Our target is a copper-binding protein from Azospira inquinata, or possibly one domain of it. The site combines a methionine-rich stretch, running from a short helix through a loop into a strand, with a neighbouring turn lined by charged residues.

Here is the target sequence: MSPIPIAGQGTVPAESEAPAIPALIRKVDIAKARVMLTHAPVPSLHMSAMTMYFPVKDPAQLQGLKPGMKVQVVFSEREGRVEVAGIRAEE

The binder is a nanobody, and it starts out as: QVQLVESGGGLVRTGGSLRLSCAASGSGFTILITKWYRQAPGLQREWIATIASNGNTDYASSVEGRFTGSRENEETVYLYLNNLEPEDTAVYYCEVLIEETMRLYWGQGTQVTVSS

Computed backbone of the complex, before any changes:
């Protein structure tokens, strides 16, 4: 059996999305759809580690997130706005 | 409305120094992150420095040790260009992230010309 899941079998996943960045949740502001993160450096955006609020692209992603949780965050820049495109709890 | 004002460019001899500034005009705006870029004629825009509101800085290898960024206050960031070389001739741009809007704004660019 040699059906080739060609390069797509993921030794090198096709195109990479922006990498996930480890962070710690400091506050969750559901009403304003934002989350305060202490995050690791984000090299693709030339952004150092810091603590600040970020708006969240999809507010539903904040459901279940609490201060003190460790998360993996995908940042994006869309139309001049920096935001959390994805966020998920570690473990 | 946020307006970014860049200044400090000019003509300087090799070995000279300049101070560029990037300022958000209007009251109540806080710069969270300033990124500096430059673009020489015929080349792609090159990232050269990032200055964060917490004081952290990061530099491209091409300028590390010669350029120093600092945050003067919530509305103004400087980039000190030292030991300038003709290869540093370019239009320098700042791009800032403003806390109140979470948007990135670009300045108009300021010309730096280094003569031999």
């Amino acid at each position: 059996m040699s059906p080739i899941p060609i390069a797509g079998q993921g030794t090198v996943p096709a195109e990479s999305e922006a990498p996930a960045i480890p962070a710690l949740i400091r506050k969750v502001d559901i009403a304003k759809a934002r989350v305060m993160l202490t995050h690791a450096p984000v090299p693709s955006l030339h952004m150092s580690a810091m603590t600040m609020y970020f708006p969240v692209k999809d507010p539903a992603q904040l459901q279940g997130l609490k201060p003190g949780m460790k998360v993996q965050v995908v940042f994006s820049e869309r139309e001049g706005r920096v935001e959390v495109a994805g966020i998920r709890a570690e473990e | 409305q946020v307006q970014l004002v860049e200044s400090g460019g000019g003509l300087v001899r090799t070995g000279g120094s300049l101070r560029l500034s990037c300022a958000a005009s209007g009251s109540g705006f806080t710069i969270l992150i300033t990124k500096w870029y430059r673009q020489a004629p015929g080349l792609q825009r090159e990232w050269i420095a990032t200055i964060a509101s917490n004081g952290n800085t990061d530099y491209a290898s091409s300028v590390e040790g010669r350029f120093t960024g600092s945050r003067e206050n919530e509305e103004t960031v400087y980039l000190y260009l030292n030991n300038l070389e003709p290869e540093d001739t370019a239009v320098y741009y700042c791009e800032v992230l403003i806390e109140e809007t979470m948007r990135l704004y670009w300045g108009q660019g300021t010309q730096v010309t280094v003569s031999s």

Numbering runs sequentially along each chain, without an antibody scheme. Every structure and every effect on binding here is computed, not measured.

At the outset, the binder's CDR1, CDR2 and nearby framework face the target from L45 to M52, while CDR3 covers target M52, F54 and P55 and the turn from E77 to V82. Each round edits the binder and compares the result with the parent, the best design so far.

Round one makes R103→S in CDR3, and predicted binding is reduced. The arginine lies against target G80 and R81 and hydrogen-bonds to the backbone of E79. Serine loses that bond and only grazes the other two, so it is probably too short to span the turn. We keep the parent.

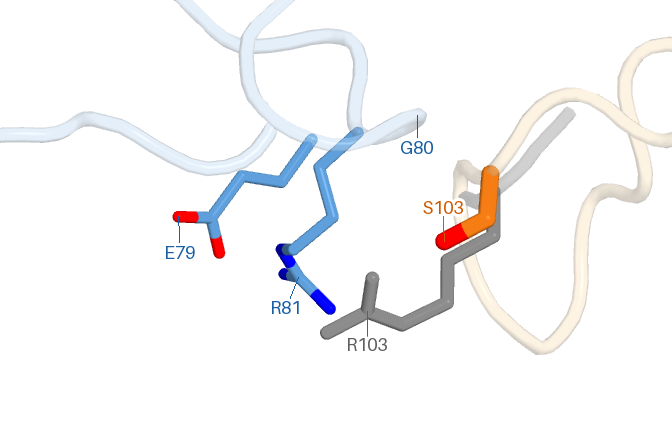
R103→S beside target E79, G80 and R81, with the old side chain in gray, the new one in orange and target residues in blue. Each close-up shows one of several predicted models, with close polar atoms joined by dashes; the text follows the consensus of the predictions, so the two can differ.

Round two pairs L32→A in CDR1 with T50→Y in CDR2, for a large predicted gain. The threonine offers a hydrogen bond to the backbone of target H46. Tyrosine spreads its ring across H46, M47 and S48 and hydrogen-bonds to both the backbone and side chain of S48, a natural fit for a partly polar loop. Alanine, meanwhile, gives up most of leucine's contact with target M52, and a close approach of like charges, binder E95 and target E77, disappears. The tyrosine looks important, but we cannot divide the credit. Both edits go into the new parent.

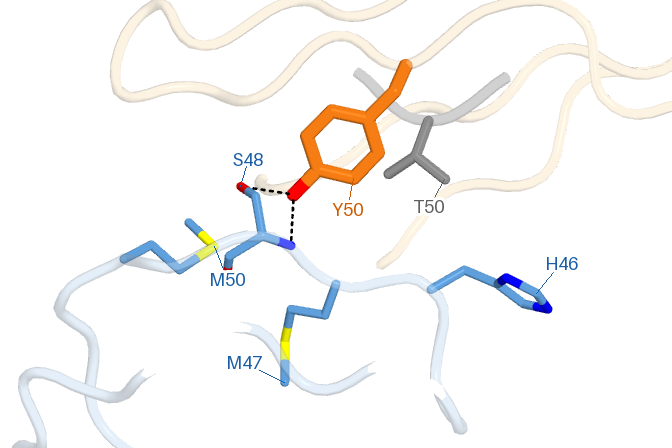
T50→Y with target H46, M47, S48 and M50.

In round three, T101→P in CDR3 is predicted to stabilize the complex. Either residue merely brushes target R81, but the neighbours change. Binder E100 gains a salt bridge to target R34, binder M102 regains contact with target M52, and binder L104 settles against target G80. Proline restricts the backbone, so it may hold the loop in a useful shape. We carry it forward.

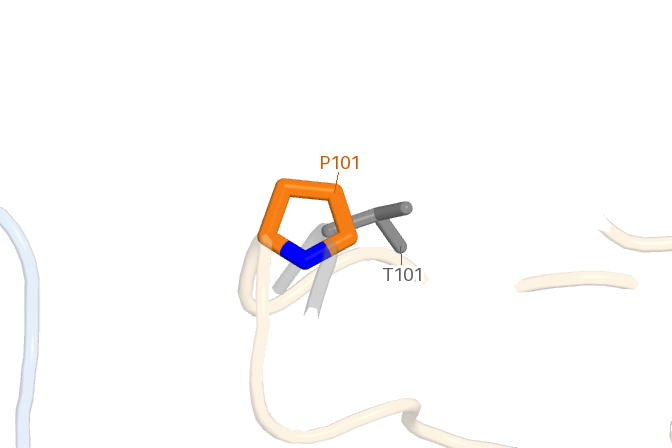
T101→P, with no target residue near enough to draw.

Round four combines Y50→F with L104→H in CDR3, and it underperforms badly in silico. No reliable arrangement of the complex emerges, so we can reason only from the old contacts. Phenylalanine lacks the hydroxyl that can bond to target S48, and histidine puts a polar ring where leucine rests on target E77 and G80. Either could be responsible, and neither is kept.

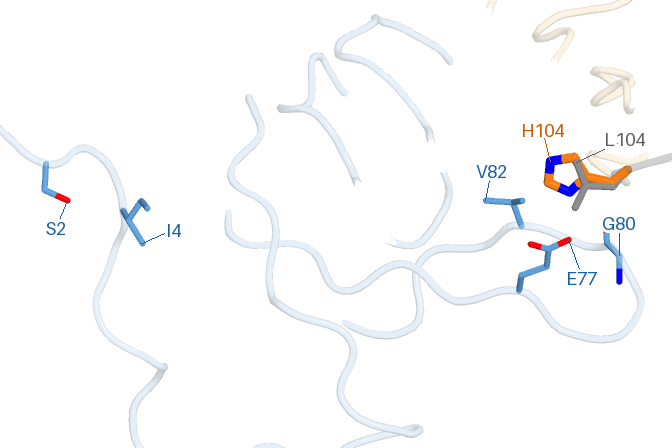
L104→H with target S2, I4, E77, G80 and V82.

Round five brings N56→I in CDR2 and L104→I in CDR3, and predicted binding is improved. Binder position 56 gives up a hydrogen bond to target S48 but still leans on it. Binder I104 keeps leucine's contacts, including the main-chain hydrogen bond with target G80, and also reaches V82. Added nonpolar contact may outweigh what slips away, binder I33 on target M50 and binder R103 on target G80. The two edits join the parent together.

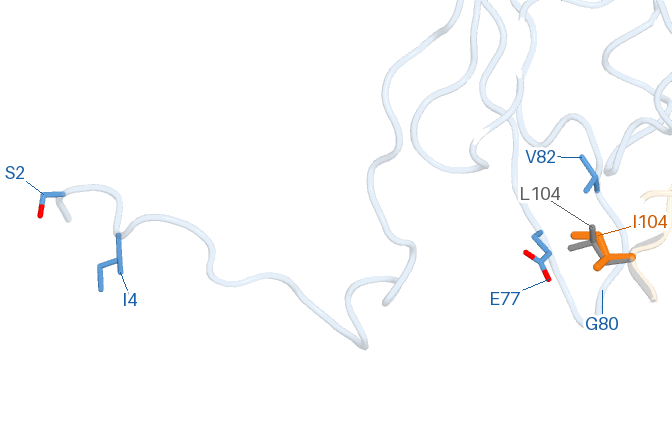
L104→I with target S2, I4, E77, G80 and V82.

Round six tries Y50→D alone, and the result is a large predicted loss. The binder can no longer be placed with confidence. A short, charged aspartate is costly to bury and presumably cannot replace the ring's coverage of target H46, M47 and S48. Tyrosine stays.

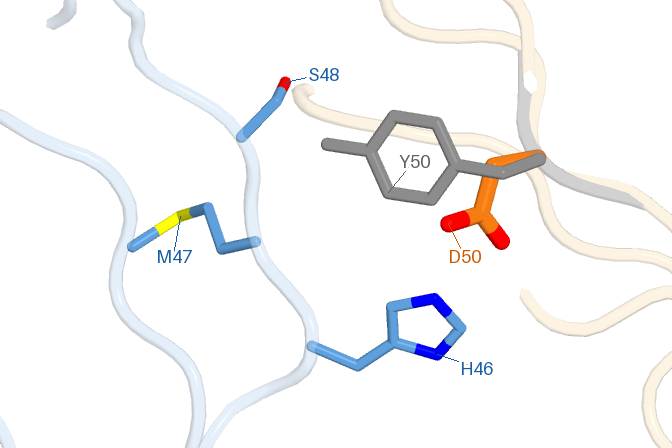
Y50→D overlaid on the parent's pose, with target H46, M47 and S48.

In round seven, Y50→S and S53→F, both in CDR2, are predicted to destabilize the complex severely. Serine behaves like the original threonine, bonding to the backbone of target H46 without covering the loop. Binder position 53 only trades a glancing touch on target M50 for one on M52. Binder K35 and R103 also lose hydrogen bonds to the target backbone. Given round six, the missing tyrosine is the likelier cause. The parent stands.

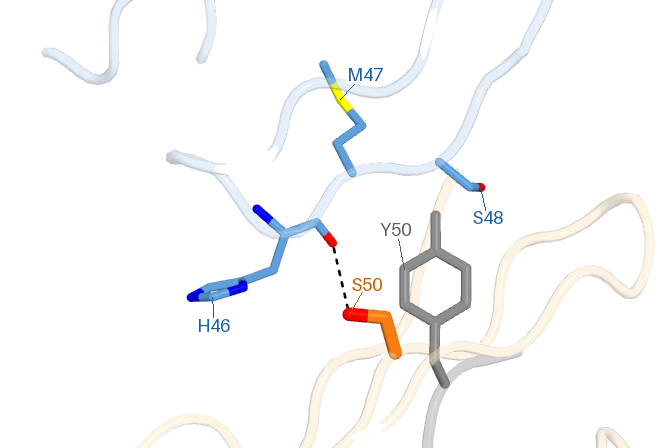
Y50→S with target H46, M47 and S48.

Round eight puts A32→P and I33→P into CDR1, and predicted binding is sharply reduced. In the parent, these residues sit on target M52 and M47 respectively, while the variant has no dependable pose. Consecutive prolines remove backbone amide hydrogens and may distort this segment, so their setting probably differs from that of binder P101. Both are dropped.

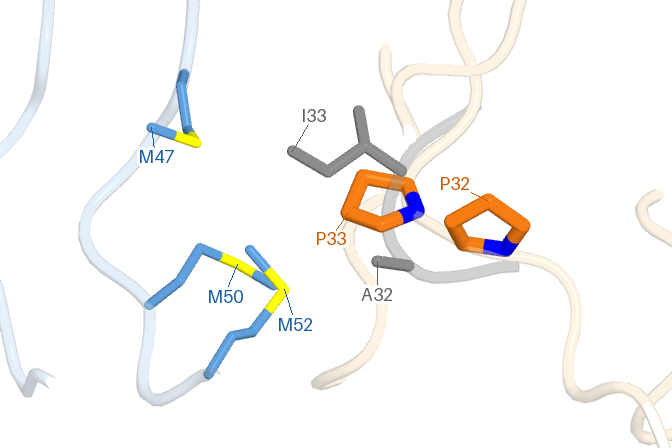
I33→P and A32→P overlaid on the parent's pose, with target M47, M50 and M52.

Round nine makes I33→V and I104→F, and predicted binding is essentially unchanged. Valine contacts target M50 instead of M47. Phenylalanine holds on to target G80 and V82, main-chain bond included, but leaves E77. Elsewhere, binder R103 gains a contact while A52 and L97 lose theirs. Both positions seem to accept another hydrophobic residue, although opposing effects could be cancelling. We stay with the parent.

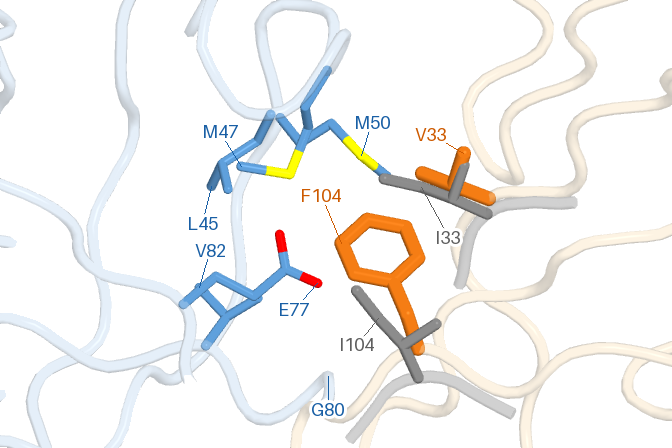
I104→F and I33→V with target L45, M47, M50, E77, G80 and V82.

Round ten is A32→Y, and it brings a large predicted loss. Tyrosine touches target M52 just as alanine does, but binder Y50 comes away from target H46 and M47, and binder I104 from target E77. The inference is that a bulky ring here props the surfaces apart, costing contacts elsewhere. Alanine remains.

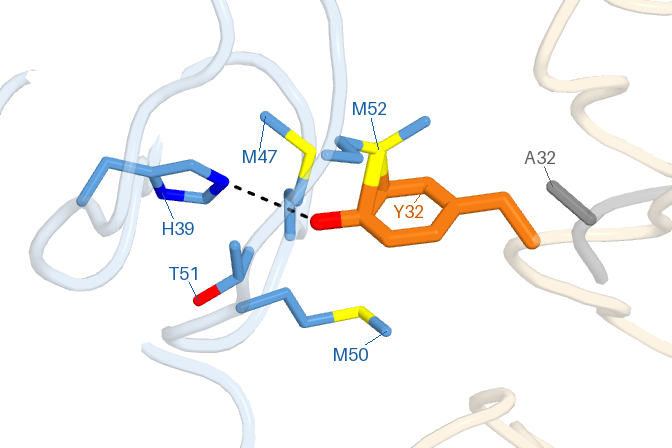
A32→Y with target H39, M47, M50, T51 and M52.

Round eleven, A32→T with E100→P in CDR3, heavily underperforms in silico. There is no trustworthy pose to inspect. Proline cannot make glutamate's salt bridge to target R34 and may bend the loop, while threonine brings a branched, polar group up to target M52. We cannot separate these effects, and we keep neither edit.

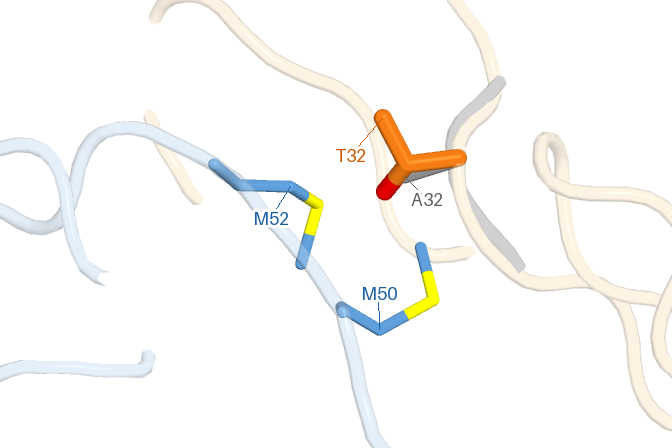
A32→T overlaid on the parent's pose, with target M50 and M52.

For round twelve we have I33→Y in CDR1 and N54→F in CDR2, which are predicted to destabilize the complex greatly. In the parent, the isoleucine meets target M47 and the asparagine hydrogen-bonds to the backbone of target A49. The variant's placement is uncertain, but two large rings could crowd this surface, and phenylalanine's side chain cannot supply that bond. The parent is retained.

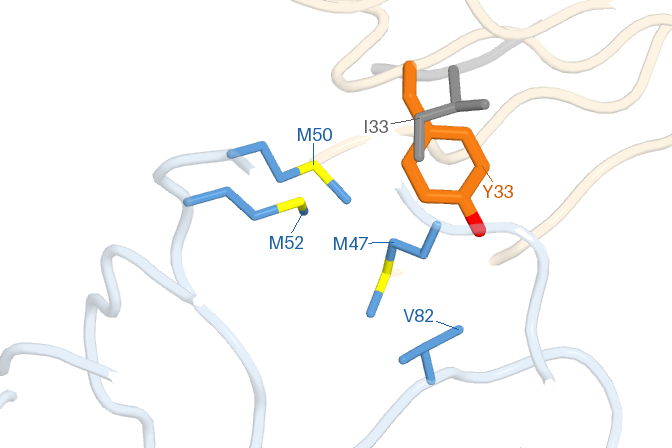
I33→Y with target M47, M50, M52 and V82.

Round thirteen couples A32→F with I104→H, and predicted binding is much reduced. No convincing complex forms in the prediction. The ring beside target M52 recalls round ten, and histidine is a more polar partner than isoleucine for target V82. Histidine at 104 has now appeared in two losses, but always with another suspect edit. We discard the pair.

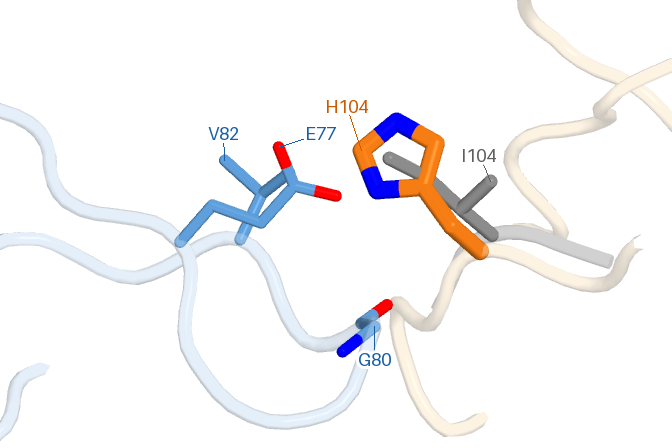
I104→H with target E77, G80 and V82.

Round fourteen, I56→V, leaves predicted binding about where it was. Isoleucine rests on target S48, whereas valine, one carbon smaller, hardly reaches it. That particular contact therefore seems to contribute little. The parent keeps its isoleucine.

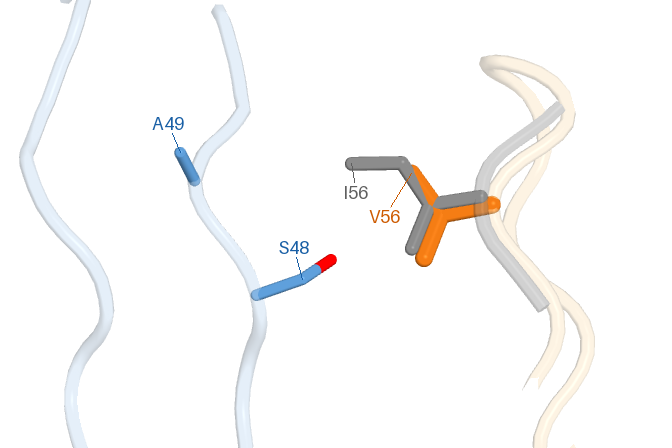
I56→V with target S48 and A49.

In round fifteen, I33→V and N54→R give a large predicted loss. The binder finds no well-defined position. Valine at 33 was tolerated in round nine, albeit with a different partner, so suspicion falls on the arginine. It can donate hydrogen bonds, but is probably too long to meet the backbone of target A49 as asparagine does. Neither edit goes forward.

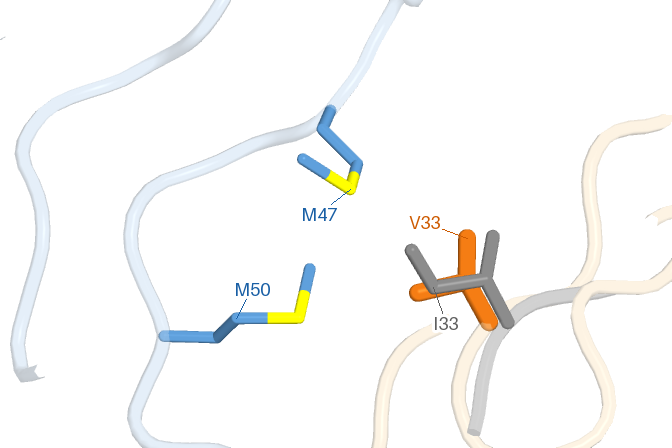
I33→V with target M47 and M50.

Round sixteen makes N54→V by itself, and it is predicted to destabilize the complex strongly. Again the pose is unresolved, but this time the loss belongs to one position. Valine is close to asparagine in size yet has no amide, which suggests that the hydrogen bond to target A49 matters. Its branching might also strain the CDR2 turn. Asparagine stays.

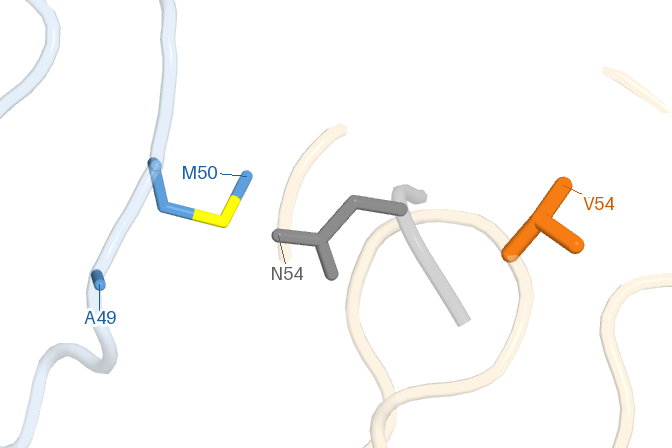
N54→V overlaid on the parent's pose, with target A49 and M50.

Round seventeen edits CDR3 with R103→K and I104→V, and the pair underperforms in silico. Lysine still lies on target R81, but it loses the bond to E79 and brings its positive charge close to that of R81. Valine keeps the main-chain bond with target G80 while falling short of E77 and V82, and binder L97 loses V82 too. Both edits look conservative, yet each plausibly loosens the grip on the turn. The parent is unchanged.

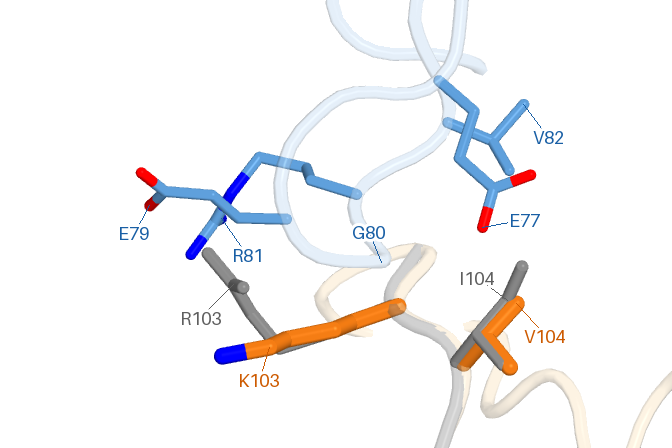
I104→V and R103→K with target E77, E79, G80, R81 and V82.

Round eighteen introduces E99→W in CDR3, and predicted binding is greatly reduced. The glutamate only skims target M52. The tryptophan lies against target G86 and R88, with the binder in a different pose. Those new contacts may simply mean that the large ring does not fit the original arrangement. We leave it behind.

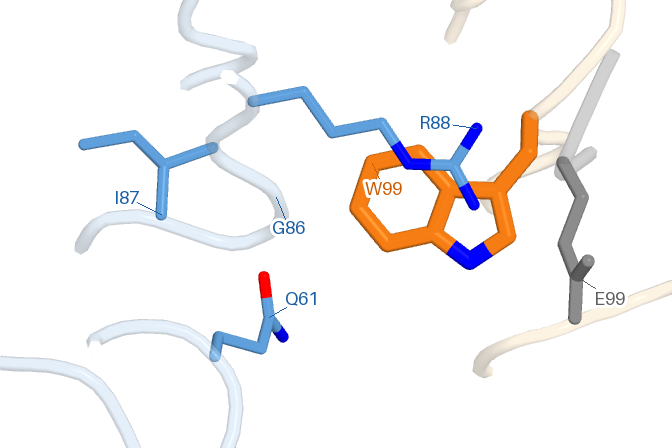
E99→W with the parent overlaid on the new pose, showing target Q61, G86, I87 and R88.

Round nineteen combines A32→W with M102→S in CDR3, for a large predicted loss. The methionine nestles among target M52, F54, P55 and V82, and the variant cannot be positioned reliably. A small, polar serine would leave that hydrophobic patch unfilled, while tryptophan adds bulk where tyrosine was already disfavored. Either might suffice, and both are set aside.

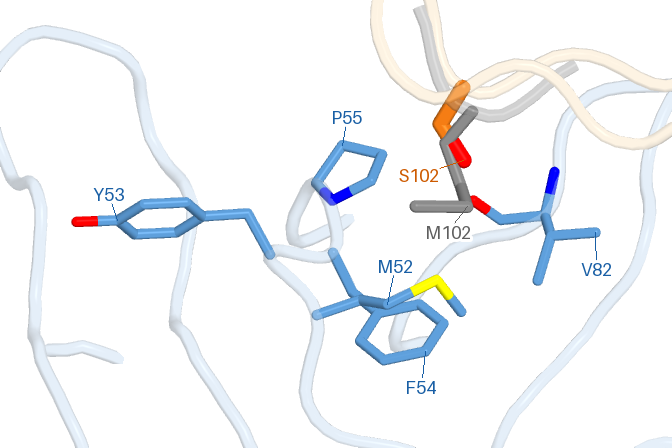
M102→S overlaid on the parent's pose, with target M52, Y53, F54, P55 and V82.

The best design overall is therefore the parent from round five. It carries L32→A, T50→Y, N56→I, T101→P and L104→I, far outperforms the start in silico, and has a confidently predicted interface.

Its sequence is: QVQLVESGGGLVRTGGSLRLSCAASGSGFTIAITKWYRQAPGLQREWIAYIASNGITDYASSVEGRFTGSRENEETVYLYLNNLEPEDTAVYYCEVLIEEPMRIYWGQGTQVTVSS

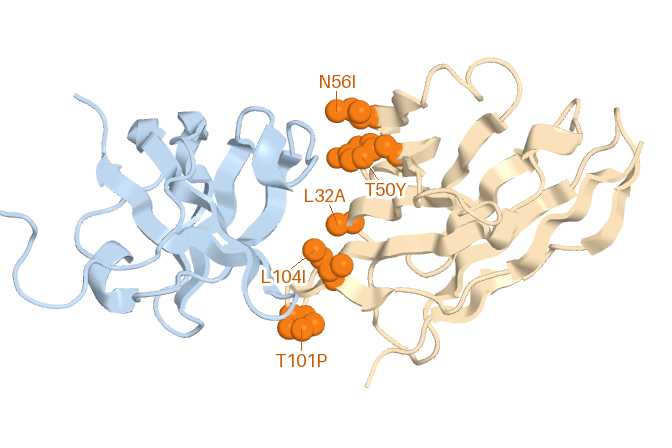
The whole final complex, with the target in pale blue, the binder in pale orange and side chains that differ from the start as orange spheres.

So what does this target want from a binder? Along the target's H46 to A49 loop, the predictions favor a tyrosine at binder position 50, offering both a broad ring and a hydroxyl, and an asparagine at 54 to bond with the backbone. Binder K35 and W47 also hold this region, though they were never varied. Facing the methionines, the favored design has a small residue at 32 and a modest aliphatic one at 33. At 56, isoleucine and valine do about equally well.

In CDR3, the predictions favor proline at 101, apparently to shape the loop, arginine at 103 to reach the backbone of target E79, and a hydrophobic residue at 104 long enough to meet target V82. Binder M102 fills the hydrophobic patch and E100 pairs with target R34, though neither was edited alone. Main-chain bonds from binder 102 and 104 to target V82 and G80 run beneath these side chains.

What the predictions warn against is a bulky ring at binder 32 or 99, a small polar residue at 50, the loss of asparagine at 54, and shorter side chains where CDR3 meets the target's turn.